Student: How does this nanobody sit on its target, an ArsR family transcriptional regulator from Natrialbaceae?

Starting nanobody: QVQLQESGGGLVQPGGSLRLSCAASGSIDDIEFMGWYRQAPGKQREQVATIDFRGNPAYADSVKGRFTISRDNAKNTVYLQMNSLKPEDTAVYYCNAGYVDDSDERPHSWGQGTQVTVSS

Target: MPEQQPSDLEDHPPSTKLVYKVLEYADEPLTQAEIKTEAQLTQRTVYNALGDLQEIDLVESRPYTDDLRKRLYSLK

Tutor: Numbering each chain sequentially, binder E32, F53 and V100 gather around the target's helical Y47. Binder Q47 and T50 hydrogen-bond to the backbone of target loop residue L68, and binder P57 makes a backbone bond with target R71. Structures and binding changes here all come from a model's assessment of predicted interfaces, not from measurement. Each variant is compared with the reference, the best design so far.

Student: What happens with E32→D, D52→Y and D101→G?

Tutor: The variant is computed to be neutral. In CDR2, Y52 reaches target P63, L68 and R71, where aspartate only grazed R71, but the pose shifts without net benefit.

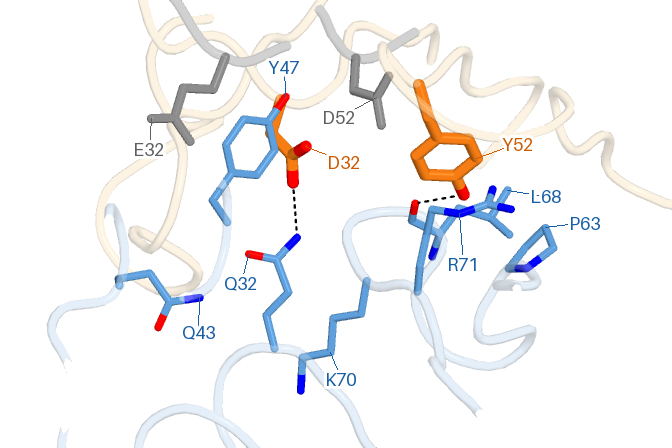
D52→Y and E32→D near target Y47, L68 and R71, with old side chains gray, new ones orange and target residues blue. In every panel, a dashed line is a polar contact in that particular model; some don't hold up in repeat predictions, and the text doesn't count them.

Student: And Y59→L, D102→P and R106→N?

Tutor: Predicted binding hardly moves, so the reference stays. None of these positions has more than a faint target contact, before or after.

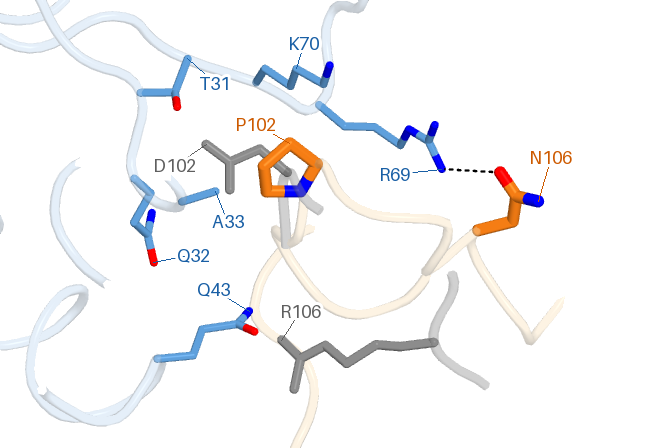
D102→P and R106→N, with target Q43, R69 and K70.

Student: What about E32→M with Y99→W?

Tutor: That is computed to be strongly favorable and becomes the reference. In CDR1, glutamate touched only target Y47, while the flexible, nonpolar methionine also lies against Q43 and R44. In CDR3, W99 gains a backbone hydrogen bond with target R69. Either mutation could be responsible.

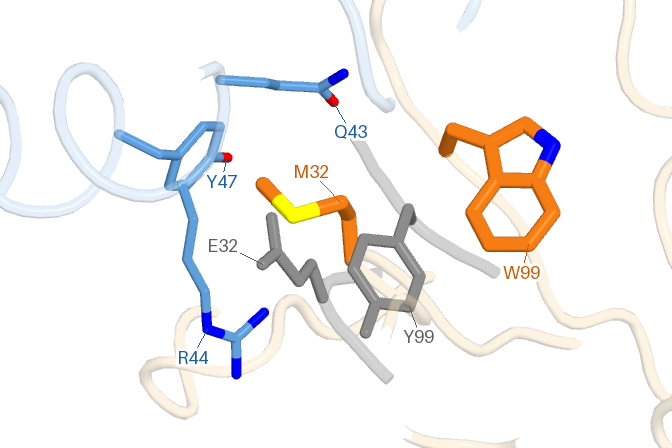
E32→M and Y99→W, with target Q43, R44 and Y47.

Student: Next, R54→P, R106→E and H108→D?

Tutor: The combination is computed to be unfavorable. Binder R54 hydrogen-bonded to target N48 and formed salt bridges with target D52 and E55, which proline cannot do. That loss may outweigh a new salt bridge from binder D108 to target R69.

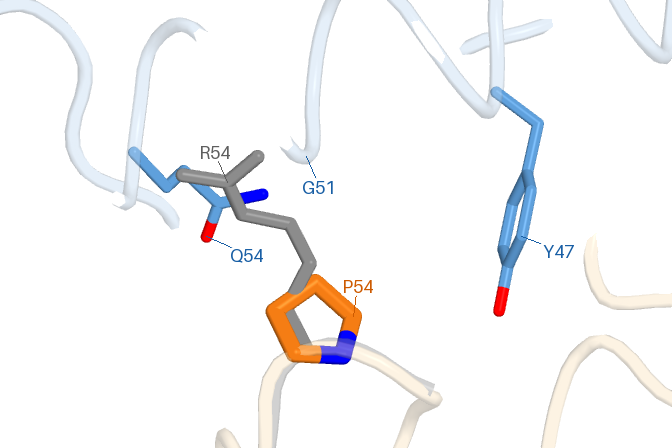
R54→P near target Y47, G51 and Q54, with the old binder overlaid on the new pose.

Student: How do R54→S, V100→A and H108→N fare?

Tutor: They are computed to be strongly unfavorable. The model finds no reliable pose, so the new contacts are unknown. Shortening both R54 and V100, which touched target Q43, Y47 and R69, may remove too much support.

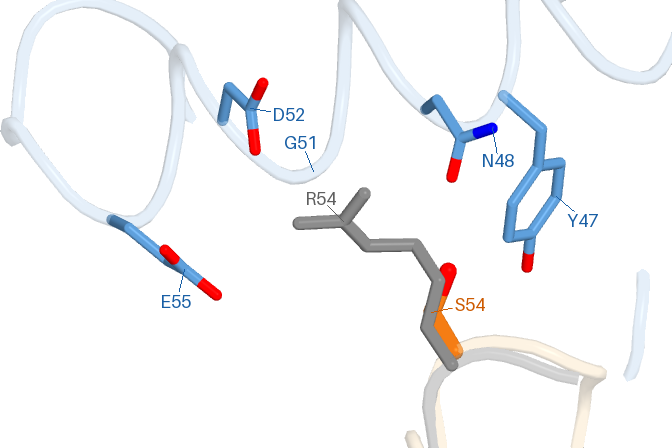
R54→S overlaid on the earlier pose, near target N48, D52 and E55.

Student: And F53→E, D102→W and D104→L?

Tutor: Here the change is computed to be unfavorable. Binder F53 rested against target R44, Y47 and N48; glutamate keeps only Y47, adding a hydrogen bond. W102 trades a salt bridge with target K70 for contact with A33. The pose also shifts, obscuring the cause.

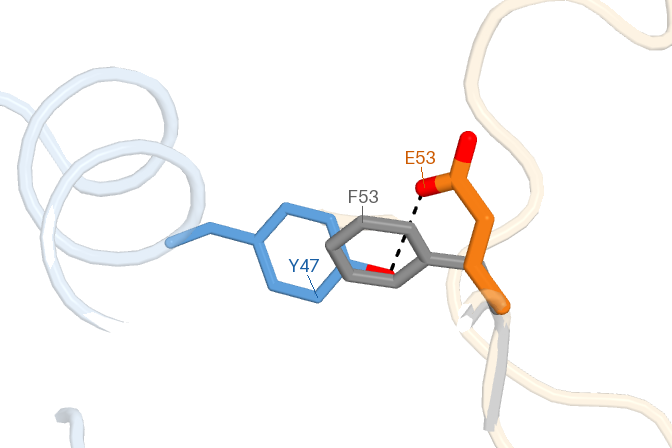
F53→E beside target Y47, with the old binder overlaid on the new pose.

Student: What do D30→S and F33→V do?

Tutor: The pair is computed to be strongly unfavorable. Position 30 has no stable contact either way. Valine keeps F33's contact with target R69 but not Y47, and binder D52 loses its hydrogen bond to Y47. Weaker coverage of that ring may be the cost.

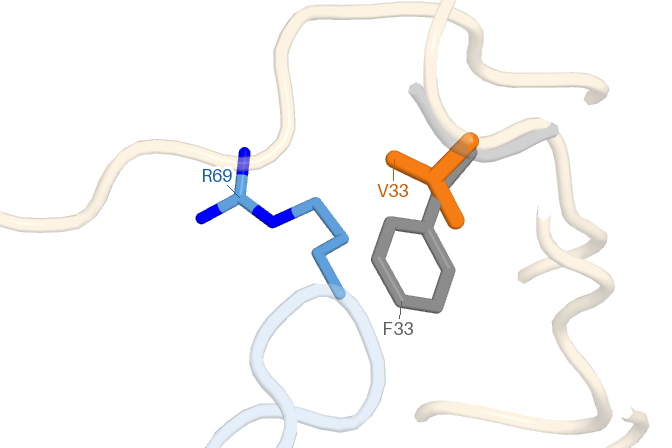
F33→V near target R69, with the old binder overlaid on the new pose.

Student: What about F33→V with F53→G and H108→D?

Tutor: This variant is computed to be strongly favorable and takes over as the reference. V33 and G53 scarcely reach the target, and binder M32 loses its contacts. Instead, binder D29 and D30 form salt bridges with target R44, D30 makes a backbone bond with Y47, and D108 pairs with target R69. Removing both rings may let CDR1 resettle. F33→V and H108→D each appeared in unfavorable variants, so context seems to matter.

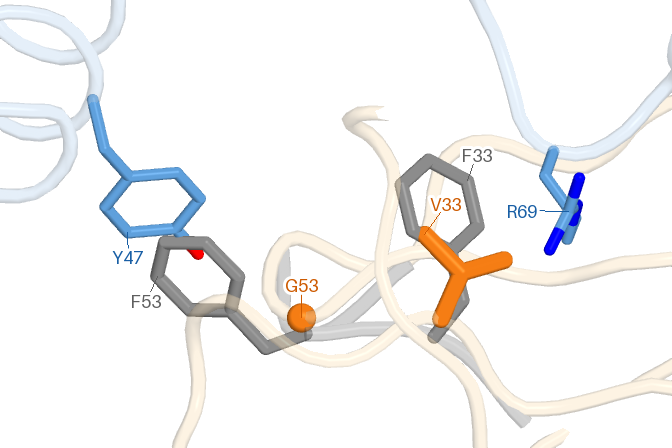
F53→G and F33→V near target Y47 and R69, with the old binder overlaid on the new pose.

Student: Then R54→T, V100→A and D108→P?

Tutor: Together they are computed to be unfavorable. Threonine stays on target Y47 but loses arginine's contact with G51, alanine loosens the contact with target K70, and proline gives up the R69 salt bridge. Any of these losses could contribute.

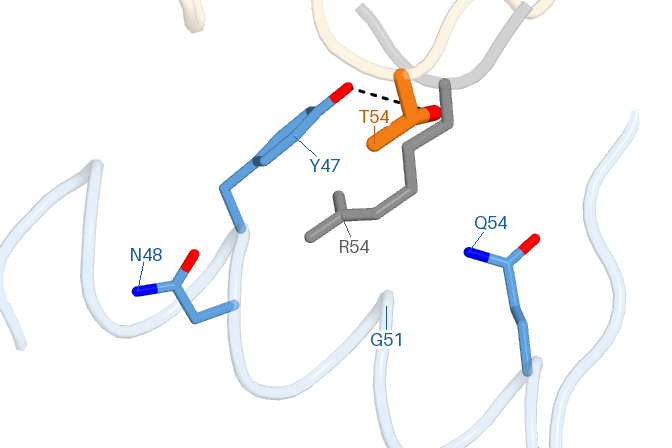
R54→T near target Y47, G51 and Q54.

Student: How about N56→W and D102→Q?

Tutor: The computed effect is negligible. W56 leans on target R71, as asparagine did. Q102 loses salt bridges to target R69 and K70 but also escapes the like charge of target D67, perhaps an even trade.

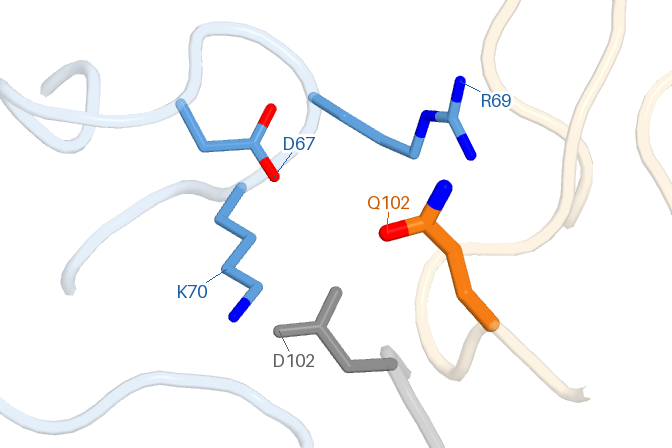
D102→Q near target D67, R69 and K70.

Student: And I31→M with A58→G?

Tutor: These are computed to be neutral. Methionine covers target Q43, R44 and Y47 as isoleucine did, suggesting either nonpolar chain fits. Glycine loosens the contact with target P63 and L68 at no evident net cost.

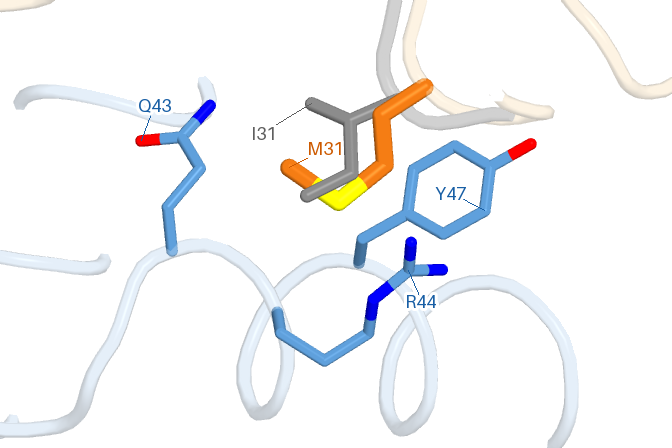
I31→M beside target Q43, R44 and Y47.

Student: What of D29→E and Y59→S?

Tutor: The prediction is essentially unchanged. E29 keeps the charge but loses the salt bridge to target R44, so that bridge alone seems dispensable. Position 59 only brushes target L68 either way.

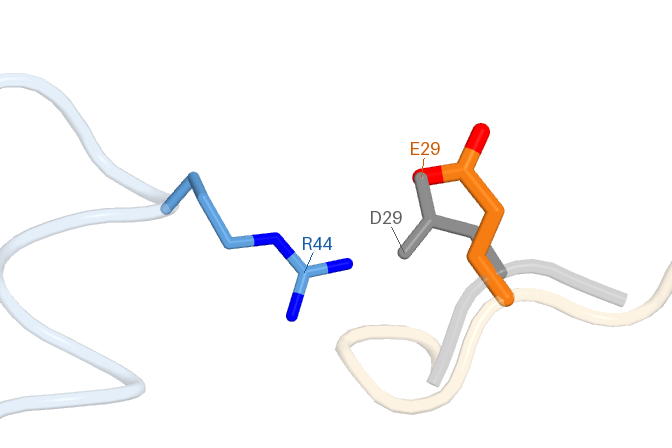
D29→E near target R44.

Student: Next, N56→E, A58→M and D102→L?

Tutor: That set is computed to be unfavorable. M58 adds contact with target R71, but E56 pulls away from it and binder P57 loses its backbone bond there, possibly through crowding. L102 gives up the salt bridges and, unlike glutamine, keeps no stable contact.

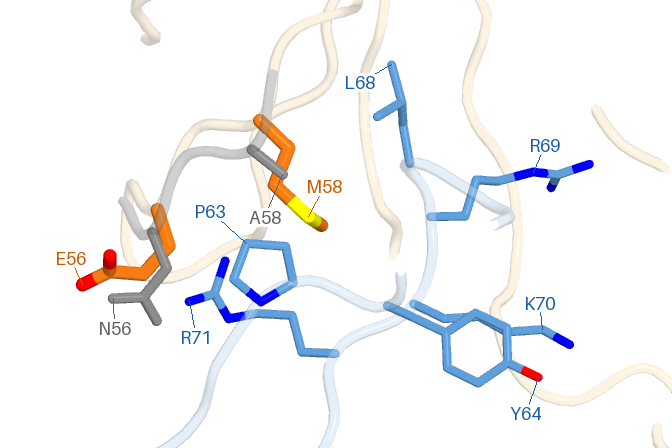
A58→M and N56→E near target P63, L68 and R71.

Student: What happens with D30→N, R54→W and Y59→H?

Tutor: The variant is computed to be favorable and becomes the reference. Arginine touched target Y47 and G51; tryptophan's broad ring also covers L50, Q54 and Y73 while hydrogen-bonding to Y47. N30 replaces the salt bridge to target R44 with a hydrogen bond, and H59 stays peripheral. W54 is the likeliest contributor, though no variant isolates it.

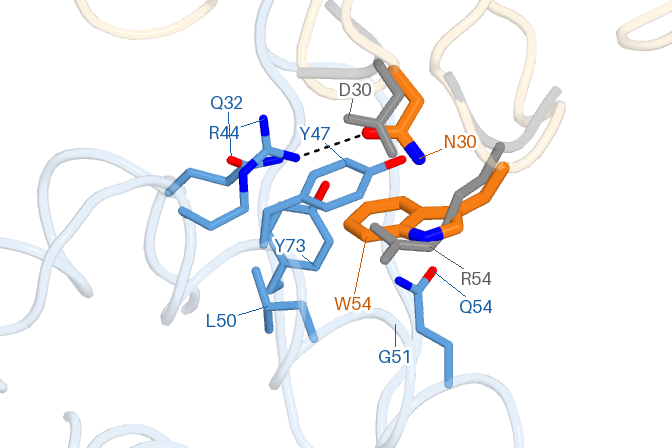
R54→W and D30→N near target R44, Y47, L50, Q54 and Y73.

Student: And G53→A with P57→M?

Tutor: This is computed to be unfavorable. Both positions keep their contacts, yet binder D29 loses its bridge to target R44 and N30 leaves target Y47. Glycine and proline may shape CDR2 in a way that lets CDR1 settle.

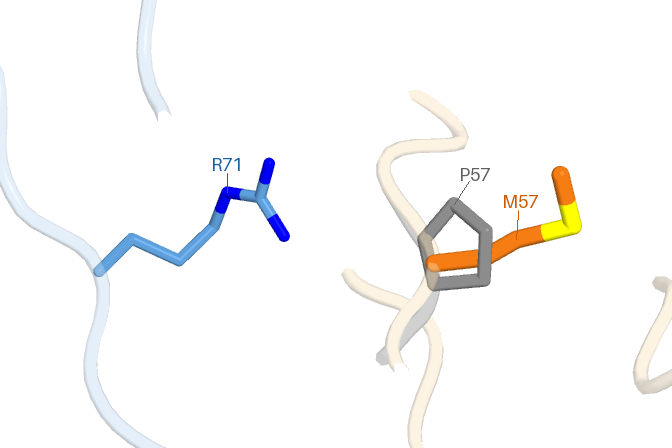
P57→M beside target R71.

Student: What about D29→N, D52→E and P57→M?

Tutor: Those mutations are computed to be strongly unfavorable. N29 cannot form the salt bridge to target R44, E52 remains marginal, and M57 keeps the backbone bond to target R71. Binder N30 again leaves target Y47, and I31 loses target Q43. P57→M is common to both variants that dislodge N30, making it a suspect.

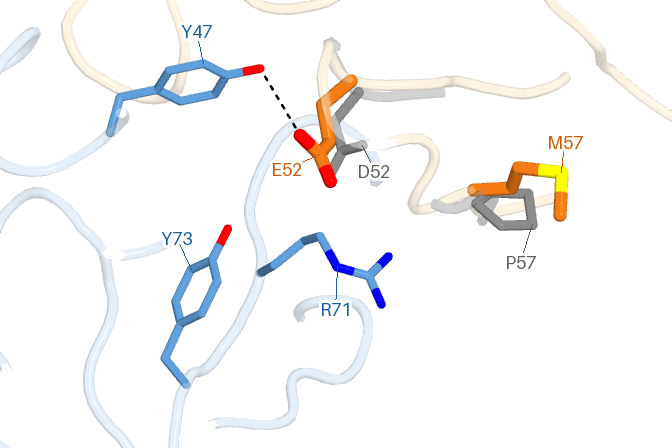
P57→M and D52→E near target Y47, R71 and Y73.

Student: Which design is best overall?

Tutor: The one carrying D30→N, E32→M, F33→V, F53→G, R54→W, Y59→H, Y99→W and H108→D. Its predicted binding is far better than the start's, with a confidently modelled interface.

Final nanobody: QVQLQESGGGLVQPGGSLRLSCAASGSIDNIMVMGWYRQAPGKQREQVATIDGWGNPAHADSVKGRFTISRDNAKNTVYLQMNSLKPEDTAVYYCNAGWVDDSDERPDSWGQGTQVTVSS

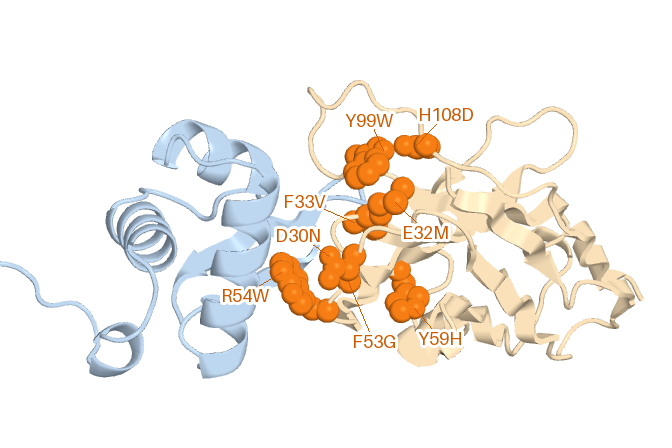
The final complex, with the target pale blue, the binder pale orange and side chains differing from the start as orange spheres.

Student: So what does this target want from a binder?

Tutor: The predictions favor surrounding target Y47, with a hydrogen-bonding residue at binder 30, a nonpolar chain at 31 and a large aromatic at 54 extending to target L50 and Y73. Small residues suit binder 33 and 53 when introduced together with D108.

They also favor aspartates facing the target's basic residues: binder D29 at R44, D101 at K36, D102 at K70 and D108 at R69, though not every bridge is essential. Binder Q47 and T50 supply hydrogen bonds to the backbone of target L68, while P57 holds target R71.

Avoid small residues at binder 54, alanine at 100, bulky nonpolar residues at 102 and methionine in place of P57. Each appears only in variants computed to be unfavorable, though always alongside other mutations.